The binder covers a largely acidic surface of the bacterial transcription antiterminator LicT, made up of a helix, the loop after it, and a neighbouring stretch that runs into a strand. The binder is a nanobody, numbered sequentially along its chain rather than by an antibody scheme, and all changes are made to it. Every structure and outcome here is computed, not measured.

Target: MQIKKVLNNNVVVVETADQKEMIVMGRGIAFQKKTGDFIQEELIEKTFILETAALSEKLKELLSDIPLAHLRVADDIVQYAQEKLETDLKENIYLTLTDHVNFAISRYKKGFI

Starting nanobody: QVKLEESGGGSVQTGGSLRLTCAASGRTSIVQAMGWFRQAPGKEREFVSGILLSVGATGYADSVKGRFTISRDNAKNTVDLQMNSLKPEDTAIYYCAAHTRESLRVLRRGPKYWGQGTQVTVSS

In silico complex, binder last:
Amino acid sequence: MQIKKVLNNNVVVVETADQKEMIVMGRGIAFQKKTGDFIQEELIEKTFILETAALSEKLKELLSDIPLAHLRVADDIVQYAQEKLETDLKENIYLTLTDHVNFAISRYKKGFI
Amino acid sequence: QVKLEESGGGSVQTGGSLRLTCAASGRTSIVQAMGWFRQAPGKEREFVSGILLSVGATGYADSVKGRFTISRDNAKNTVDLQMNSLKPEDTAIYYCAAHTRESLRVLRRGPKYWGQGTQVTVSS
Repeated sequence: MQIKKVLNNNVVVVETADQKEMIVMGRGIAFQKKTGDFIQEELIEKTFILETAALSEKLKELLSDIPLAHLRVADDIVQYAQEKLETDLKENIYLTLTDHVNFAISRYKKGFI
Repeated sequence: QVKLEESGGGSVQTGGSLRLTCAASGRTSIVQAMGWFRQAPGKEREFVSGILLSVGATGYADSVKGRFTISRDNAKNTVDLQMNSLKPEDTAIYYCAAHTRESLRVLRRGPKYWGQGTQVTVSS
């Protein structure tokens, strides 16, 4: 997987062999990396396939600003919900939940309720 | 519920090859990573190889790198381990393993689901 754009140290945009964009996330996945470099695949923690331009840009903005720890919490919640409901949650629900979890954690850390 | 069933184990001579297959069944849609662990007599279970099902990213233990190849067939819900240039120290029970996280590090640290294991014996 070859880096197309670095969003931050933990988030990159890559291009697949079939010319689709993906967002790839993992701690330090972009460390000392630049466009054209290949990622260390063992650092992958989450991937998103970017199927529409509108969803792609919204997702890039969201994931570039959210601490990786908050994304891990959101992923834990989604996994727990899928296990308990015995159903797969759609990607847009994941994005909405991730945004709300990040907002709630940020408010908690700043002393808001 | 996810069930993992291994096949392809057996006995070979040093330098030989074996291909292990793990078939996943049940609620396979929640499985994001699969791989192989092994346990030799008198040793702790150790990570051998793993693969992320969505993107095909792979990882290998140093002791098998270059000799073993992990691959996936998402249509069949199977993961294969091609084991080449086998050595007596590769003798172990090989376990298929799976996790609901899309991370080789998480799989390596502790899978959620295990198979029953298949014996691989490499003779001198």

## Mutant 1

Do R101K and R105Q strengthen binding to the target?

Result: Yes, predicted binding is stronger. In CDR3, Lys101 keeps arginine's salt bridges to target Asp75 and Asp76. Arg105 rests against target Leu43, whereas Gln105 hydrogen-bonds to the backbone of target Glu42. That bond may help, though neither change is tested alone. This mutant becomes the working design.

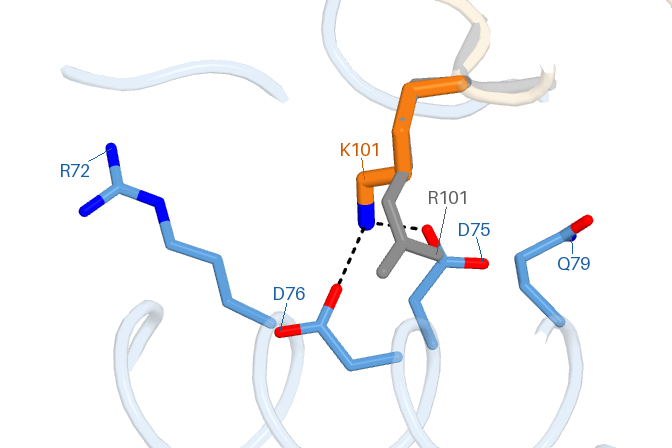
R101K beside target Arg72, Asp75, Asp76 and Gln79, with the old side chain gray, the new one orange and target residues blue. Dashes in these pictures mark polar contacts in a single prediction; the discussion ignores those that don't recur across predictions.

## Mutant 2

Tighter or looser binding after R27W, S29N and T100I?

Result: Tighter, the model predicts. In CDR1, Trp27 gives up arginine's salt bridge to target Asp88 and hydrogen bond to the Gln82 backbone, and lies against Gln82, Glu86 and Thr87. Asn29 keeps serine's hydrogen bond to Asp88. In CDR3, Ile100 settles against target Gln79 and Glu83, which threonine only grazes.

Elsewhere, binder Gln1, Ile30 and Lys112 gain contact, while Leu104 eases off target Glu42. Broader nonpolar coverage plausibly outweighs the lost bonds. All three changes are carried forward.

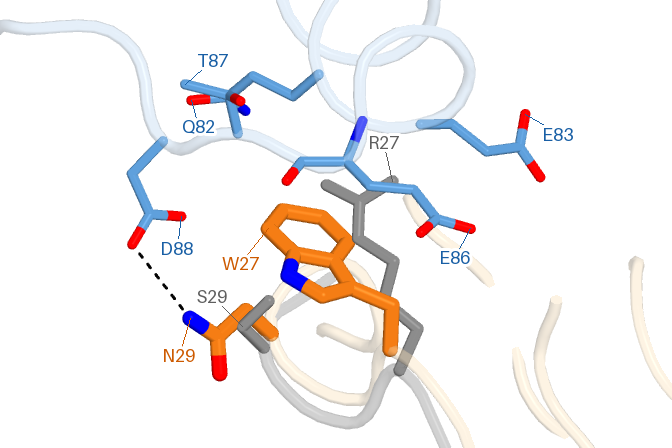
R27W and S29N with target Gln82, Glu83, Glu86, Thr87 and Asp88.

## Mutant 3

Is the E102T, Q105M mutant a stronger binder than the working design, or a weaker one?

Result: A much weaker one in the prediction, which cannot place it reliably. Binder Glu102 lies against target Lys46 and Thr47, hydrogen-bonding to Thr47's side chain and backbone. Threonine is probably too short to do this, and methionine lacks the amide with which Gln105 bonds to target Glu42.

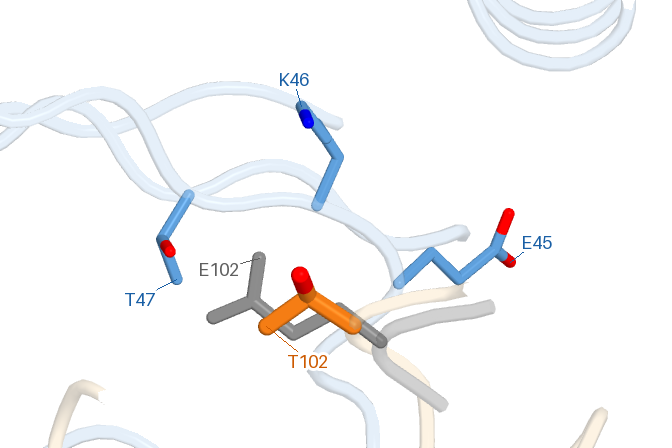
E102T with target Glu45, Lys46 and Thr47.

## Mutant 4

Do T58M and L104M strengthen binding?

Result: No, predicted binding gets far weaker, with no dependable docking. Thr58 in CDR2 only brushes target Glu41, and Leu104 in CDR3 skims target Glu42 and Ile44. Such light contacts do not explain the drop.

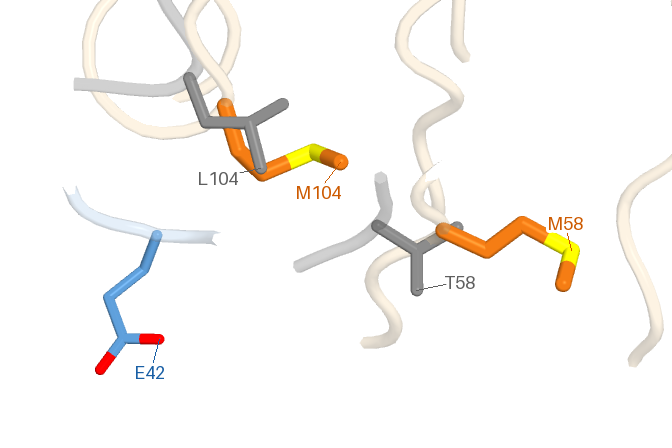
L104M and T58M with target Glu42.

## Mutant 5

Tighter or looser after I30M, S103Y and K112R?

Result: Far looser as modelled, and the arrangement is uncertain. Binder Ile30 sits against target Gln79, Gln82 and Glu83, a fit that flexible methionine may not reproduce. Tyrosine adds bulk where Ser103 grazes target Ile44 and Glu45. Arginine preserves the charge that pairs Lys112 with target Glu83, making it the least obvious suspect.

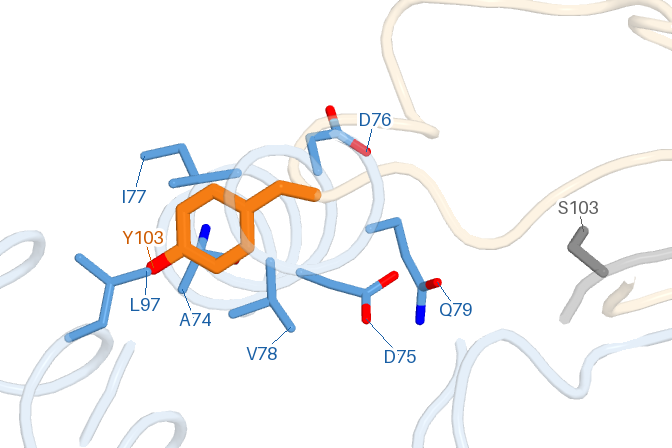
S103Y, laid onto the working design's pose, with target Asp75, Asp76, Gln79 and neighbours.

## Mutant 6

Do I30K, Q105E and K112S make a stronger binder or a weaker one?

Result: A far weaker one is predicted, without a trustworthy complex. Serine removes the salt bridge to target Glu83, glutamate brings negative charge beside target Glu42, and lysine replaces Ile30's compact nonpolar contact with the helix. Any of these could be responsible.

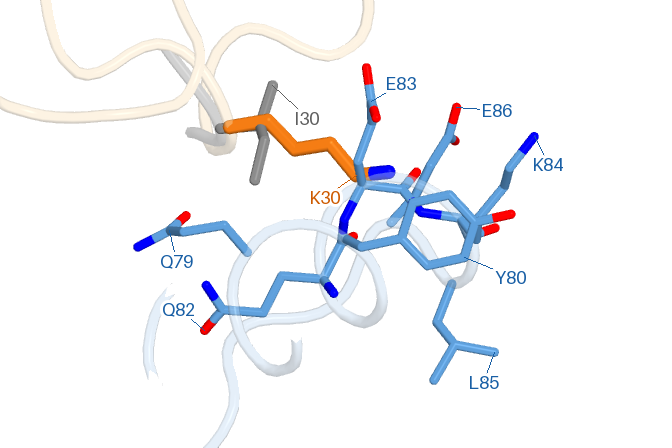
I30K, overlaid on the working design's pose, with target Gln79, Gln82, Glu83 and neighbours.

## Mutant 7

Do V55K and Q105R strengthen binding?

Result: No, computed binding is much weaker, and no convincing placement emerges. Val55 in CDR2 nestles against target Met1, Met22 and Thr47, a mostly nonpolar patch likely to disfavor a charge. Arg105 replaces the glutamine bonded to target Glu42, but the starting design accommodates it, so suspicion leans toward Lys55.

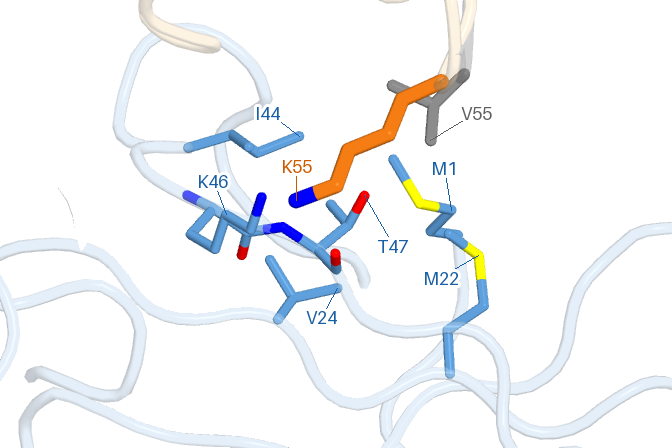
V55K, laid onto the working design's pose, with target Met1, Met22, Thr47 and neighbours.

## Mutant 8

Tighter or looser after W27A and I30Q?

Result: Much looser in the model, with the binder's position unresolved. Alanine strips away the ring covering target Gln82, Glu86 and Thr87, while glutamine makes Ile30's helix contact polar. CDR1 probably loses much of its grip.

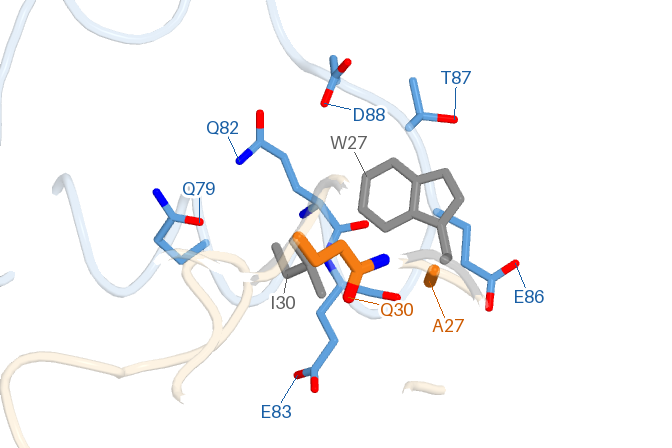
I30Q and W27A, overlaid on the working design's pose, with target Gln79, Gln82, Glu83 and Glu86 to Asp88.

## Mutant 9

Is the A57L, I100M, K101Q mutant a stronger binder or a weaker one?

Result: A much weaker one by prediction, lacking a reliable fit. Neutral glutamine cannot keep Lys101's salt bridges to target Asp75 and Asp76. Leucine may also crowd target Glu41, which Ala57 touches, and methionine reshapes Ile100's contact with target Gln79 and Glu83.

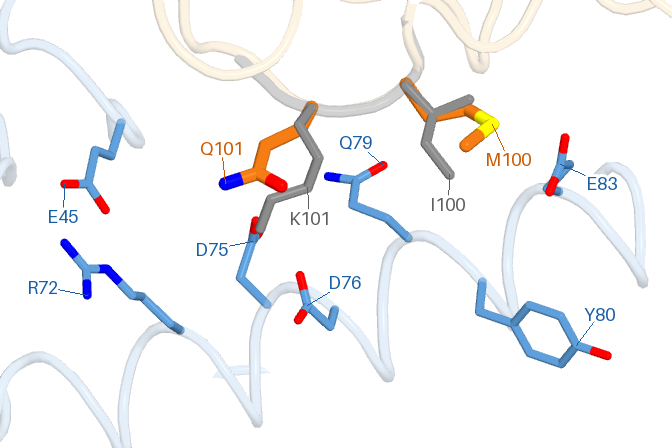
K101Q and I100M, laid onto the working design's pose, with target Asp75, Asp76, Gln79, Glu83 and neighbours.

## Mutant 10

Do W27R and E102H strengthen binding?

Result: No, predicted binding falls sharply, and the docking is doubtful. Arginine removes tryptophan's flat contact with the target loop, although the starting design docks with Arg27. Histidine may therefore matter more, since it is unlikely to match Glu102's hydrogen bonds to target Thr47.

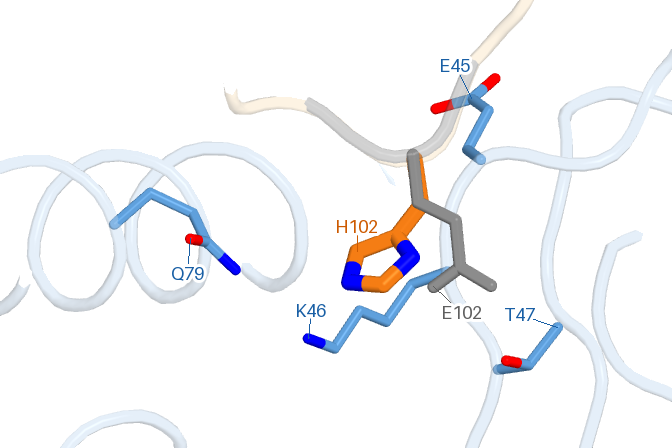
E102H, overlaid on the working design's pose, with target Glu45, Lys46, Thr47 and Gln79.

## Mutant 11

Tighter or looser after P111G and K112R?

Result: Tighter, according to the prediction. In CDR3, Arg112 keeps lysine's contact and salt bridge with target Glu83, and its broad guanidinium group may be what lets it also meet Tyr80. Neither proline nor glycine at binder position 111 touches the target steadily, though glycine could free the loop to adjust. Both changes join the working design, which suggests that K112R is not the main problem in mutant 5.

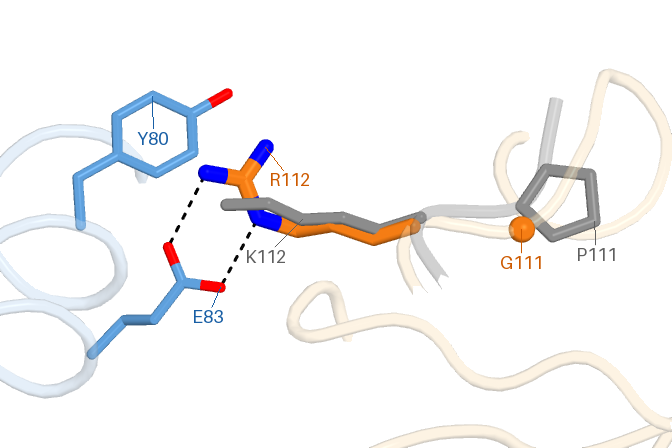
K112R and P111G with target Tyr80 and Glu83.

## Mutant 12

Do I30H, E102R and S103M give a stronger binder or a weaker one?

Result: A far weaker one as computed, with no credible placement. Arginine reverses Glu102's charge beside target Lys46 and probably breaks its bonds to Thr47. Histidine alters Ile30's fit on the helix, and methionine enlarges the lightly engaged Ser103.

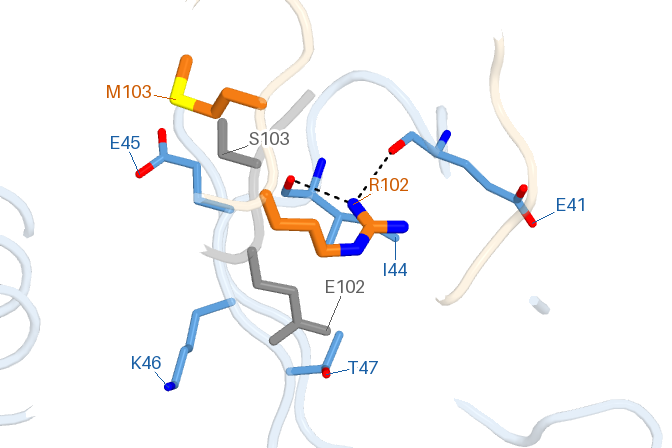
E102R and S103M with target Glu41 and Ile44 to Thr47.

## Mutant 13

Do E102T and S103I strengthen binding?

Result: No, modelled binding is far weaker, and the complex is ill-defined. Binder Glu102's hold on target Thr47 is again at stake, while branched isoleucine may strain the loop at position 103. Every mutant replacing Glu102 fares badly, which suggests a key contact, though each carries other changes.

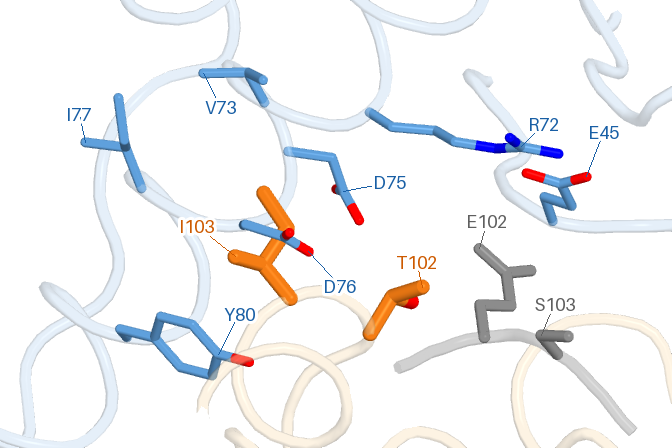
E102T and S103I, laid onto the working design's pose, with target Glu45, Arg72, Asp75, Asp76 and neighbours.

## Mutant 14

Tighter or looser after W27H, Q32N and L52Q?

Result: Looser, the model predicts. His27 keeps tryptophan's contact with target Glu86 and Thr87 and adds a hydrogen bond to Asp88. Asn32 hydrogen-bonds to target Gln79, which Gln32 only brushes. In CDR2, Gln52 gives up leucine's contact with target Ile44 and merely grazes Thr47.

Binder Asn29, Ser54 and Glu102 gain contacts, but Gln1 loses its bond to target Glu86, Ile30 slips off Gln79, and Ile100 loses a backbone bond to Gln79. The new polar bonds apparently do not repay these losses.

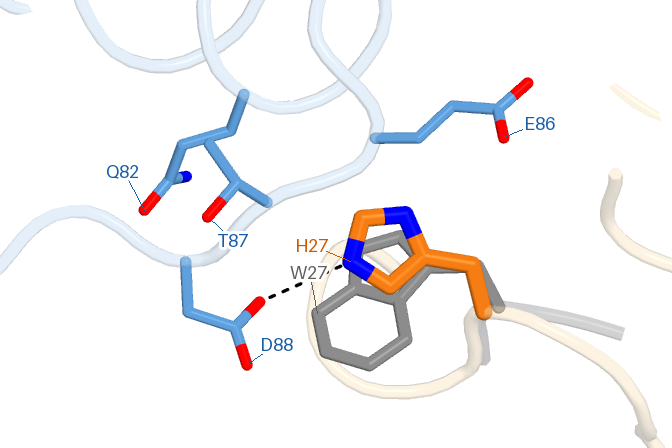
W27H with target Gln82, Glu86, Thr87 and Asp88.

## Mutant 15

Is the K101R, L104A, R112Y mutant a stronger binder or a weaker one?

Result: A much weaker one is predicted, with its position in doubt. Tyrosine cannot form Arg112's salt bridge to target Glu83, and alanine trims Leu104's light contact with target Glu42 and Ile44. Arg101 is less suspect, since it pairs with target Asp75 and Asp76 in the starting design.

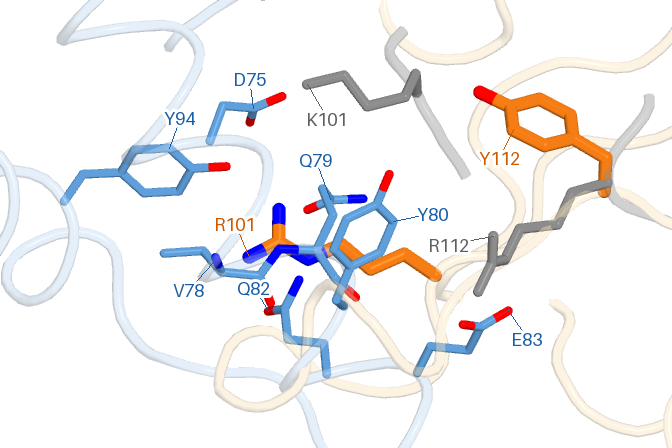
R112Y and K101R, overlaid on the working design's pose, with target Asp75, Tyr80, Glu83 and neighbours.

## Mutant 16

Do N29F, S54H and L104M strengthen binding?

Result: No, predicted binding is far weaker, without a believable arrangement. Phenylalanine cannot supply the hydrogen bond to target Asp88 that serine and asparagine both make. Histidine adds bulk where Ser54 skims target Thr47. L104M also appears in mutant 4, so it may contribute.

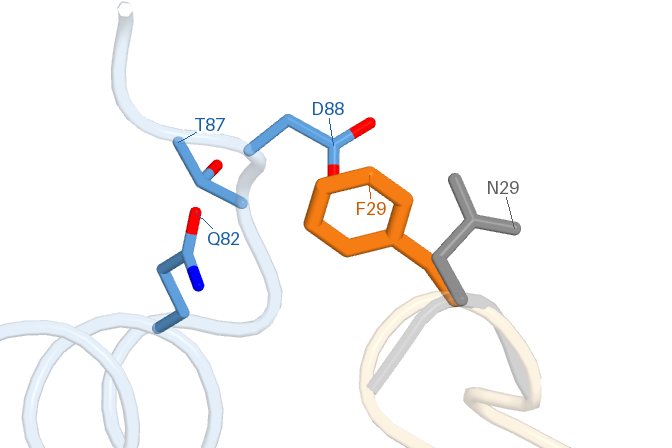
N29F, laid onto the working design's pose, with target Gln82, Thr87 and Asp88.

## What the target wants

The best design is mutant 11, carrying R27W, S29N, T100I, R101K, R105Q, P111G and K112R. It is confidently placed and predicted to bind far better than the start.

Final nanobody: QVKLEESGGGSVQTGGSLRLTCAASGWTNIVQAMGWFRQAPGKEREFVSGILLSVGATGYADSVKGRFTISRDNAKNTVDLQMNSLKPEDTAIYYCAAHIKESLQVLRRGGRYWGQGTQVTVSS

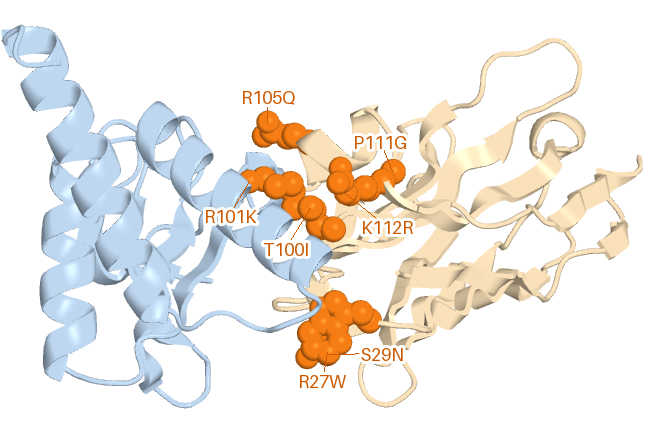
The whole final complex, with the target pale blue, the binder pale orange, and side chains differing from the start as orange spheres.

With the caution that no change is tested alone, the predictions favor positive charge at binder positions 101 and 112, facing target Asp75, Asp76 and Glu83. They favor precise hydrogen bonds from binder Glu102 to target Thr47, Gln105 to the Glu42 backbone, and Asn29 to Asp88. Binder Tyr113 and the Gln1 backbone add bonds to target Glu83 and Glu86.

Despite the target's acidity, nonpolar contact is favored too: binder Trp27 over the loop, Ile30 and Ile100 along the helix, Leu52 against target Ile44, and Val55 against target Met1 and Met22. The predictions argue against replacing Glu102, neutralizing either salt-bridging position, making these nonpolar contacts polar, or enlarging small residues such as Ser103.